The site on FliT, a flagellar protein from Betaproteobacteria, posed a problem of mixed chemistry. Its helices presented aromatic and aliphatic side chains among acids and arginines, so a binder had to cover nonpolar surface without burying charges unpaired. All structures and binding outcomes here were predicted from modeled complexes, not measured.

Target sequence: MLLMPSQIELYQEMSSLSDDMVSAARARDWDRLIALEQAVVALRDALMQDCGSDLSGPELEGKARLIQRILDNDAEVRRHTEPRLEQLRQFLGGRPVERVCGI

Starting minibinder: QNLFLSEKERNKLVKLLIKFIKFLKKKGEIDEEEFKEAKAAILIAARNGEGFEDIPEEFFEILIKENQ

The two are predicted to dock like this:
């Protein structure tokens, strides 16, 4: 059977990936975190193509719980990556461009 | 500095920033692990809609030229 996954199944997979992303971030396993992020982006793209799905009341409640878990996991992942991101912002935003590029 | 970037413009900026940290690694300014951490941080920030809004417009223009 070559049926596409349902919207709920895609959110279930995204939640599972986001759990794994928290584990990778805690372990500072950046290679794994990058791969997981790419997988999340691919799932999000699939959800965008499946716009307008009709969900039952229980399915909507399940989707909401999955989204909440994904958001909570995302907040924790960002706590681990934010210090490096802030350093990069300061490096780029606080310097004259001609000296940084050197080229 | 509060630019409203489209998703396409944001993705282009992400690609330019990754090219920039590749350059830093080649110059020895960051090591392999620092590169991986920075790449992860850039990709995750881009997914959440957090761009590099503080980047001077002149630097953004130069990064675009280098990507051409």
């Amino acid at each position: 059977m070559l049926l596409m996954p349902s919207q709920i199944e895609l959110y279930q997979e995204m939640s599972s990936l986001s759990d794994d992303m928290v584990s990778a971030a805690r372990a500072r396993d950046w290679d794994r975190l990058i791969a997981l992020e790419q997988a999340v982006v691919a799932l999000r793209d699939a959800l965008m193509q499946d716009c307008g799905s009709d969900l039952s009341g229980p399915e909507l409640e399940g989707k909401a719980r999955l989204i909440q878990r994904i958001l909570d996991n995302d907040a924790e992942v960002r706590r681990h990556t934010e210090p490096r991101l802030e350093q990069l912002r300061q490096f780029l935003g606080g310097r004259p461009v001609e000296r940084v590029c050197g080229i | 500095q509060n630019l409203f970037l489209s998703e396409k413009e944001r993705n282009k900026l992400v690609k330019l920033l990754i090219k920039f940290i590749k350059f830093l690694k080649k110059k020895g300014e960051i090591d392999e692990e620092e590169f991986k951490e920075a790449k992860a941080a850039i990709l995750i920030a881009a997914r959440n809609g957090e761009g590099f809004e503080d980047i001077p417009e002149e630097f953004f223009e130069i990064l675009i030229k280098e990507n051409q």

The binder's second helix lay along the site, with Ala41 and Ile44 against hydrophobic surface and Lys36, Glu37 and Arg47 in salt bridges. Its first and third helices reached toward the target's Phe91 and Leu92. All mutations were in the binder, and each mutant was built on and compared with the working design, the best so far.

## Mutant 1

E37Y+N48Y+F59L left predicted affinity about level and was not kept. Tyr37 gave up salt bridges to the target's Arg28 and Arg84, but lay against its Trp30, Thr81 and Arg84 and hydrogen-bonded to its His80 backbone, perhaps a fair exchange. Tyr48 preserved the hydrogen bond to FliT Asp74, and Leu59 still met FliT Leu92.

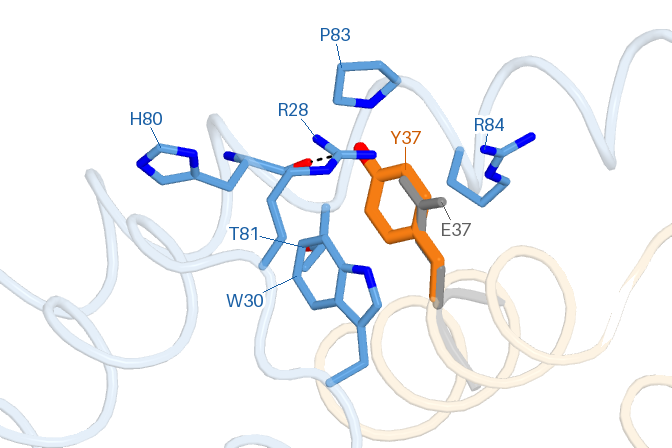
E37Y near target Arg28, Trp30, His80 and Arg84, with the old side chain gray, the new one orange and target residues blue. In every panel, a dashed line is a polar contact in that particular model; a bond that most other predictions lack is treated as absent in the text.

## Mutant 2

K36H+R47W came out far behind in the prediction and was dropped. His36 lost the salt bridge to the target's Asp31. Trp47 touched the target's Glu37 and Val41, but could not replace arginine's charge pairing with its Glu37 and Asp74. The binder shifted, plausibly because both ends of the helix had lost electrostatic anchors.

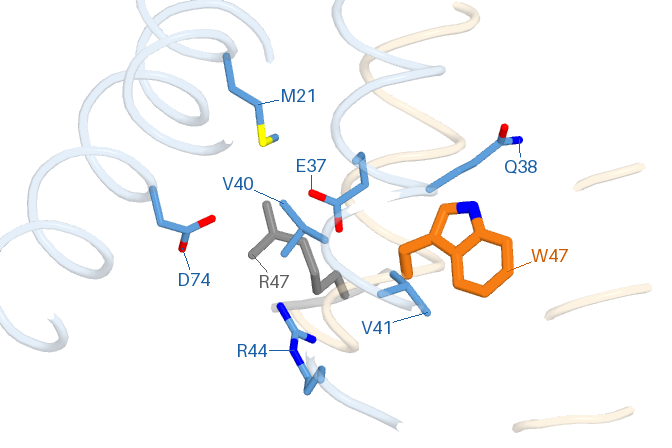
R47W with target Glu37, Val40, Val41 and Asp74.

## Mutant 3

With A38K+I62L, the prediction hardly moved, and the starting design stayed. Ala38 had rested on the target's Arg84, whereas the longer lysine reached its Gln87 and Phe91. Leu62 made fuller contact with FliT Val97 and Ile103. These additional contacts brought no evident benefit.

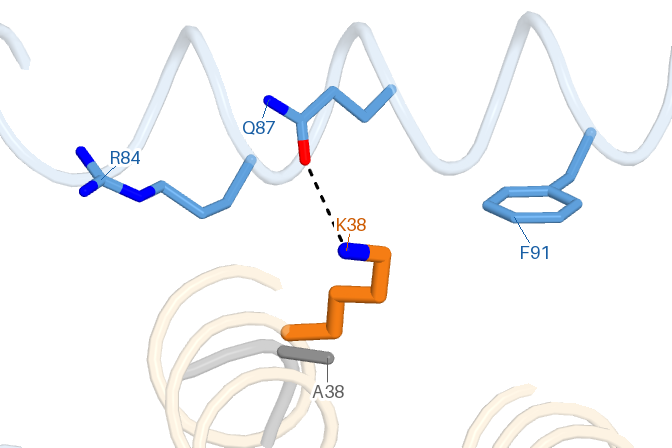
A38K with target Arg84, Gln87 and Phe91.

## Mutant 4

E37Y+A45I+F52D roughly tied by the score and was set aside. Tyr37 again traded salt bridges for a hydrogen bond to the target's His80 backbone, and Ile45 stayed on its Leu85. Asp52 abandoned phenylalanine's contacts with FliT Leu85, Leu88 and Arg89. A new salt bridge from binder Asp54 to FliT Arg78 may have compensated.

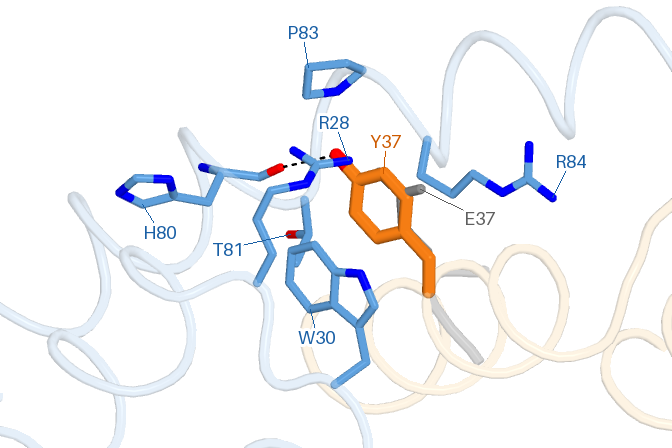
E37Y with target Trp30, His80 and Arg84.

## Mutant 5

F23Y+E37K+L43Y made little difference to predicted affinity and was not adopted. Lys37 still touched the target's Trp30, but placed a positive charge near its Arg28. Tyr23 met FliT Val100 in place of Ile103, and Tyr43 settled against FliT Ile34. Tolerance of a charge reversal suggested that the salt bridges at binder position 37 were dispensable.

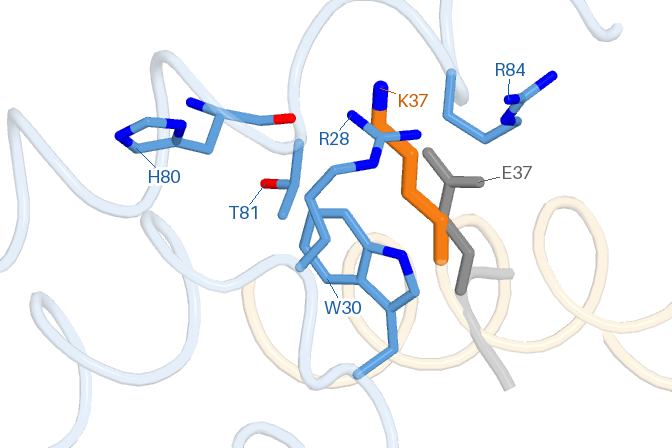
E37K with target Arg28, Trp30 and Arg84.

## Mutant 6

E34L+A41R was far inferior by the score and was discarded. No reliable binding arrangement emerged. Binder Glu34 had only grazed the target's Arg84, while Ala41 had sat against its Thr81 and Leu85. A long, charged side chain probably could not fit in alanine's place, though the mutations were not tested separately.

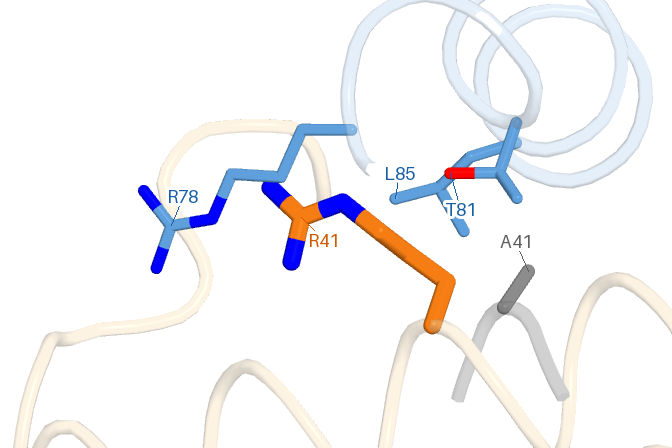
A41R with target Arg78, Thr81 and Leu85.

## Mutant 7

A38T+N48H came out ahead in the prediction and became the working design. Thr38 kept contact with the target's Arg84 and also reached its Ile103. His48 retained asparagine's hydrogen bond to FliT Asp74 while laying its ring against Asp74 and Arg78. The binder's Gly51 backbone also bonded to FliT Arg89. Modest enlargement may have improved the fit, but similar contacts in mutant 1 had brought no net gain.

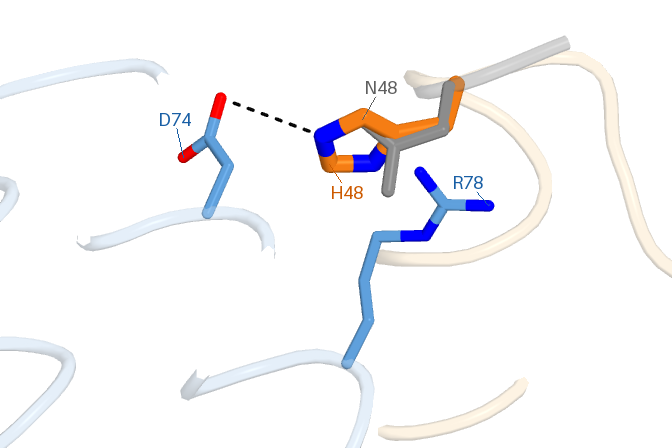
N48H with target Asp74 and Arg78.

## Mutant 8

Predicted affinity held about steady with E29D+K36N, which was not kept. Binder position 29 lost only a glancing contact with the target's Gly102. Asn36 left FliT Trp30 and replaced the salt bridge to FliT Asp31 with a hydrogen bond. A neutral polar partner apparently sufficed there, which cast suspicion on R47W in mutant 2.

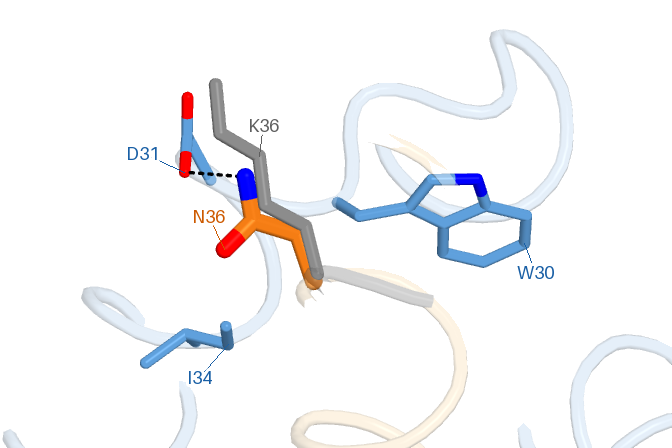
K36N with target Trp30, Asp31 and Ile34.

## Mutant 9

E34Q+E37G+E50V finished about even in the prediction, leaving the working design in place. Gly37 gave up the salt bridge to the target's Arg84 and most contact with its Trp30. Val50 touched FliT Arg78 without pairing with its charge, and Gln34 remained marginal. Neither salt bridge seemed essential, although new contacts, including binder Phe20 with FliT Leu88, may have masked a cost.

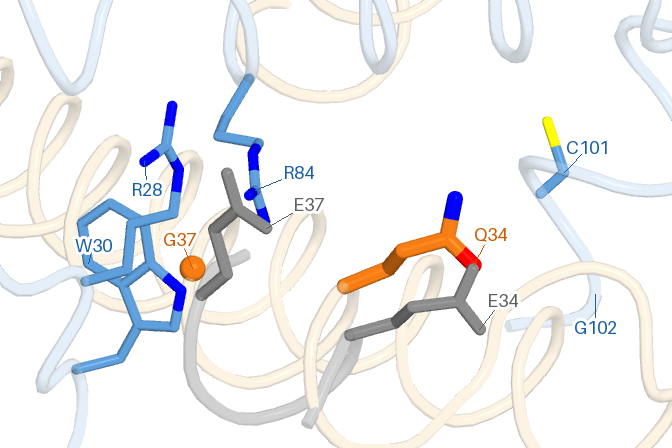
E37G and E34Q with target Arg28, Trp30 and Arg84.

## Mutant 10

Predicted affinity fell sharply with I21L+E37D, and the pair was rejected. Leu21, like isoleucine, only brushed the target's Leu88. Asp37 looked well connected, pairing with FliT Arg28 and Arg84 and hydrogen-bonding to Trp30. However, the binder moved, and its Lys36 lost FliT Trp30 and Asp31. The shorter acid may have formed its bonds at the expense of the helix's placement.

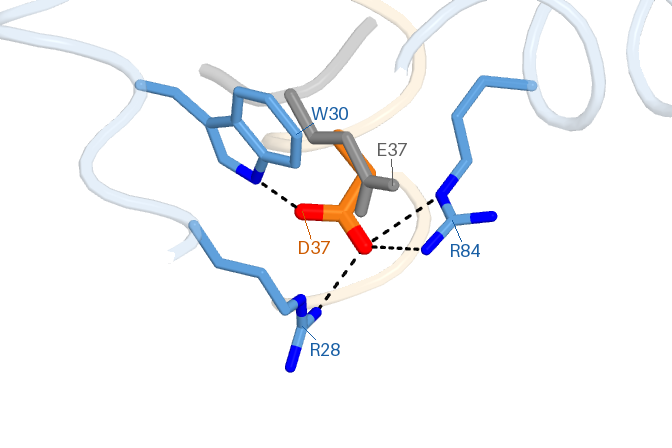
E37D with target Arg28, Trp30 and Arg84.

## Mutant 11

I30K+R47Q+F59K landed far behind in the prediction and went no further. Gln47 lost the salt bridges to the target's Glu37 and Asp74, meeting its Arg44 instead. Lys30 and Lys59 put charges where hydrophobic side chains had covered FliT Ile103 and Leu92, and those contacts faded. Any of these losses could have driven the accompanying shift of the binder.

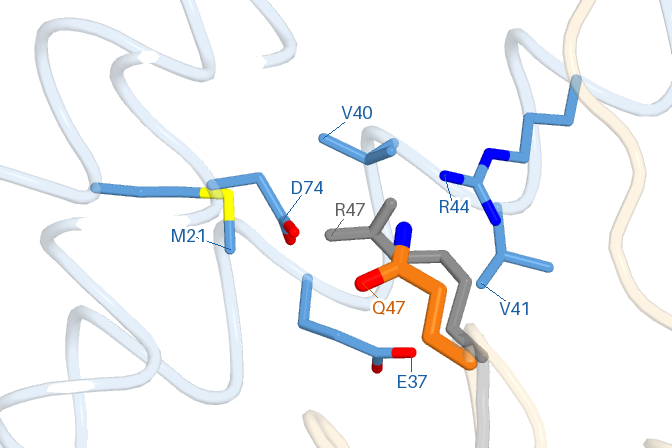
R47Q with target Glu37, Arg44 and Asp74.

## Mutant 12

For E33H+A40M+A41W, predicted affinity was much lower, so none was kept. The model could not place the binder with confidence. Binder Glu33, Ala40 and Ala41 had touched the target's Trp30, Ile34 and Thr81, respectively. Enlarging both alanines likely prevented close approach of the helix, echoing A41R.

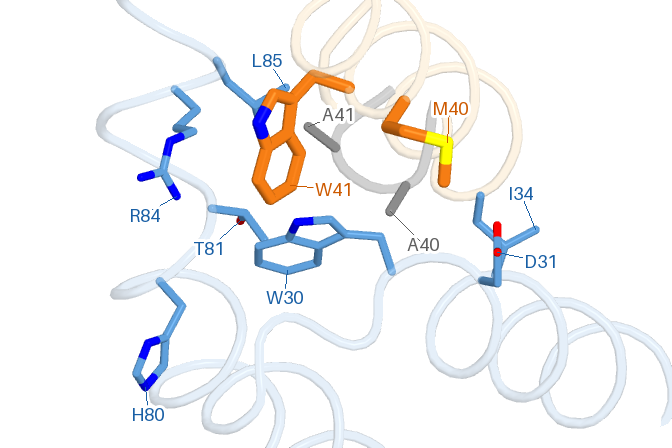
A41W and A40M with target Trp30, Ile34, Thr81 and Leu85.

## Mutant 13

F20A+L24I+K39H was inferior by the score and was dropped. Ala20 could not reach the target's Phe91 and Leu92, which phenylalanine had covered. Ile24 made firmer contact with FliT Phe91, and His39 stayed on FliT Ile34. Losing the aromatic ring from that hydrophobic patch was the likeliest cause.

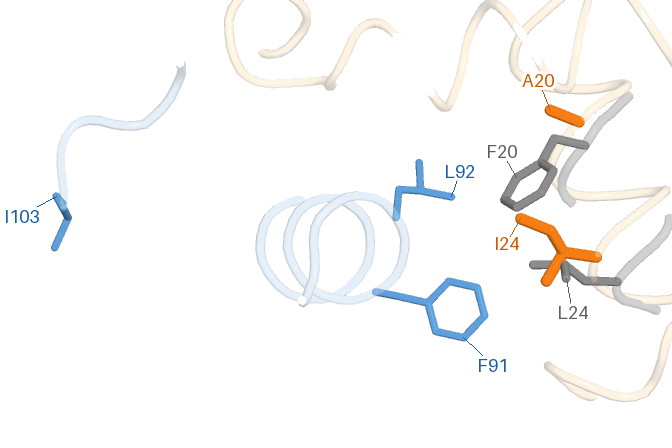
F20A and L24I with target Phe91, Leu92 and Ile103.

## Mutant 14

With A40M+G51M+D54Y, predicted affinity fell steeply, and the working design stood. Met40 spread from the target's Ile34 onto its Leu33 and Glu37, while the binder shifted and its Ile44 lost FliT Met21, Leu33 and Glu37. Methionine may have crowded out this neighbor. Met51 also lost the backbone bond to FliT Arg89, and Tyr54 found FliT Leu85.

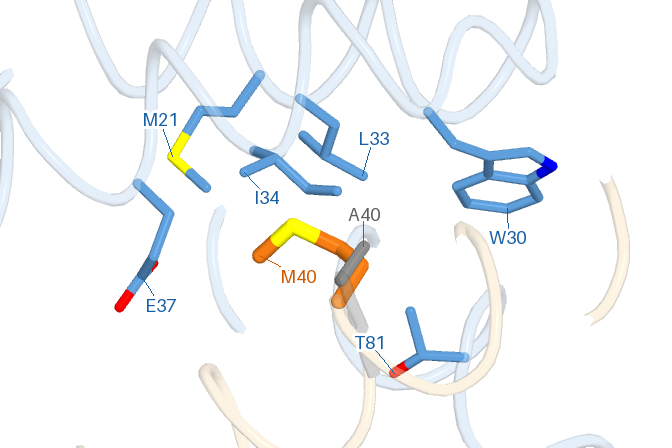
A40M with target Met21, Leu33, Ile34 and Glu37.

## Mutant 15

E37D+K39Y came out behind in the prediction and was not retained. Asp37 kept glutamate's contacts with the target's Trp30 and Arg84, and Tyr39 still lay on its Ile34. Binder Leu43 lost that isoleucine, but the contacts explained little. Aspartate's weak helix propensity was a doubtful explanation too, since glycine had been tolerated.

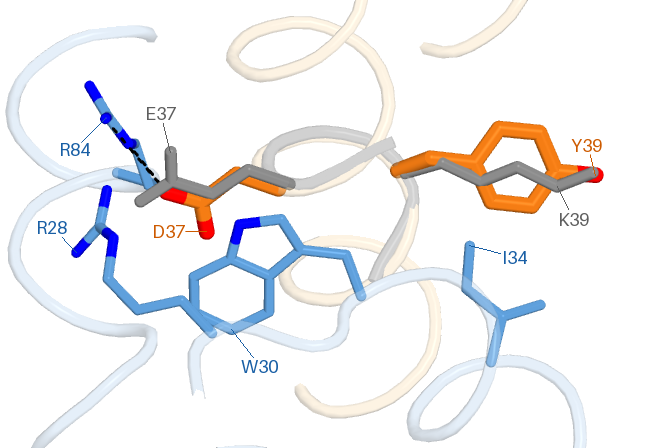
E37D and K39Y with target Trp30, Ile34 and Arg84.

## Mutant 16

Predicted affinity rose with F23I+I44F+D54G, making it the working design. Phe44 kept the target's Met21 but exchanged its Leu33 and Glu37 for Asp74, Val77 and Arg78, while binder His48 lost Arg78. Neither Ile23 nor Gly54 held a lasting target contact. The ring may have suited this partly nonpolar hollow, or glycine may have eased the binder's loop.

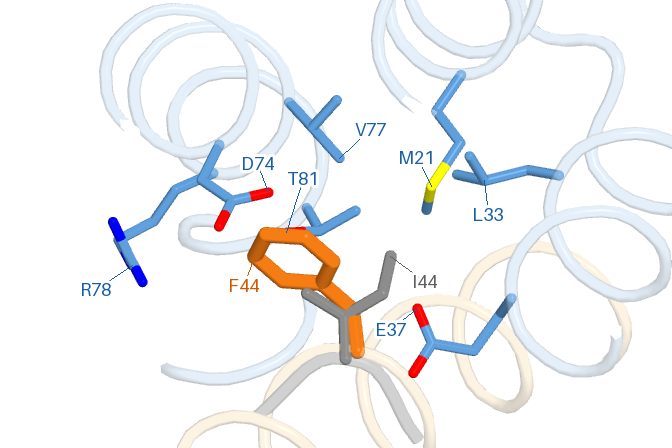
I44F with target Met21, Leu33, Asp74, Val77 and Arg78.

## Mutant 17

K12R+F44I+F60V was superior by the score and was carried forward. Restored Ile44 returned to the target's Met21, Leu33 and Glu37, and binder His48 regained FliT Arg78. Val60 kept contact with FliT Leu92, while Arg12 stayed off the interface. The binder's Glu53 backbone and Ile55 newly engaged FliT Arg89. Because the reversion accompanied another gain, Phe44 was evidently unnecessary, and better seating of the loop may have helped.

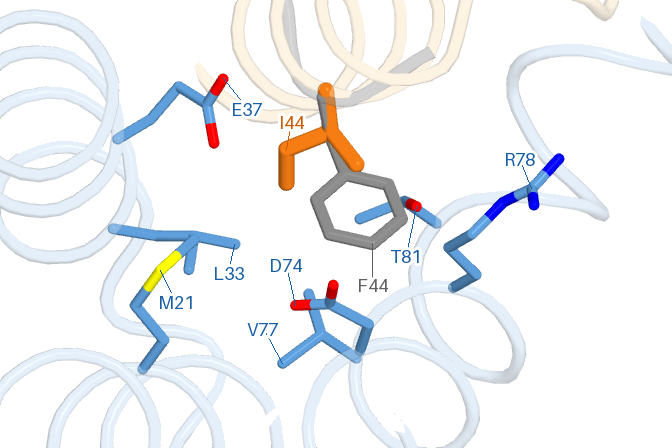
F44I with target Met21, Leu33, Glu37 and Val77.

## Mutant 18

Predicted affinity was lower for I30T+T38E+R47V, which was rejected. Val47 touched the target's Glu37 and Val41 but lost the salt bridges to its Glu37 and Asp74. Glu38 paired with FliT Arg84 as binder Glu37 lost that pairing, and Thr30 was marginal. Once more, removing Arg47 accompanied a decline, suggesting that its charge mattered.

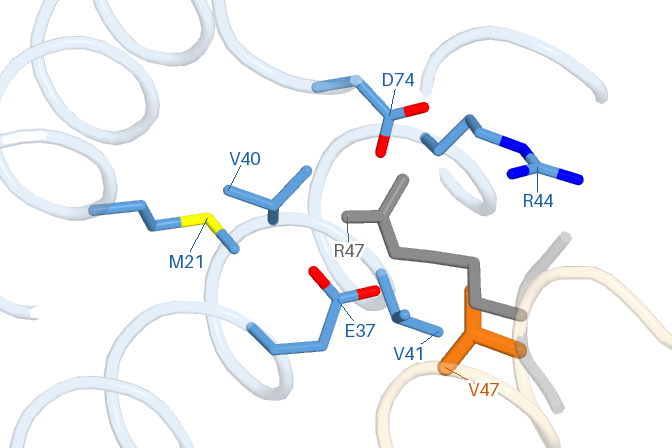
R47V with target Glu37, Val40, Val41 and Asp74.

## Mutant 19

K25R+E29K+I64V left the prediction essentially unchanged and was not kept. Binder positions 25 and 64 lacked stable target contacts before and after, and Lys29 only skimmed the target's Gly102. The binder's Glu53 lost its backbone bond to FliT Arg89 without evident cost.

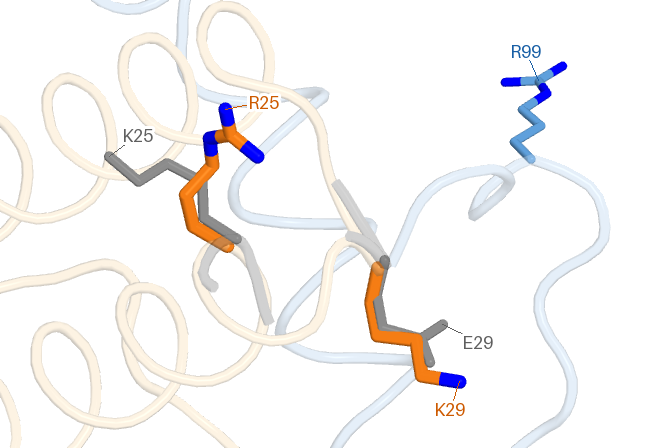
E29K and K25R with target Arg99.

## What the target wants

The best design was mutant 17, carrying K12R+F23I+A38T+N48H+D54G+F60V relative to the start. Its predicted affinity was far higher, and its interface was modeled with confidence.

Final sequence: QNLFLSEKERNRLVKLLIKFIKILKKKGEIDEEEFKETKAAILIAARHGEGFEGIPEEFVEILIKENQ

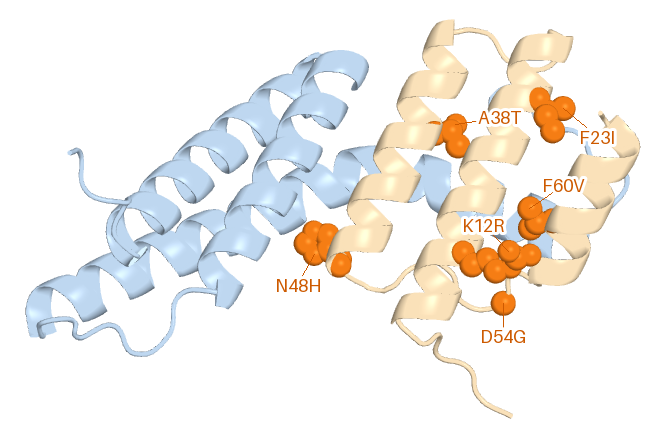
The final complex, with the target pale blue, the binder pale orange and side chains that differ from the start as orange spheres.

The predictions favored a closely seated second helix, with alanines at binder positions 40 and 41 against the target's Ile34, Thr81 and Leu85. Binder position 44 suited isoleucine or phenylalanine beside FliT Met21, and Arg47 supplied a positive charge for FliT Glu37 and Asp74. Binder Thr38 and His48 were favored as a pair, the histidine lying against FliT Asp74 and Arg78. Hydrophobic side chains at binder positions 20, 55, 59 and 60 covered FliT Phe91 and Leu92, and the loop backbone met FliT Arg89.

The salt bridges from binder positions 36, 37 and 50 appeared negotiable. The predictions disfavored mutants with bulk at 40 or 41, loss of Arg47, aspartate at 37, alanine at 20, or lysines at 30 and 59. Each of these came with other mutations, so the warnings remain inferences, strongest where the pattern recurred.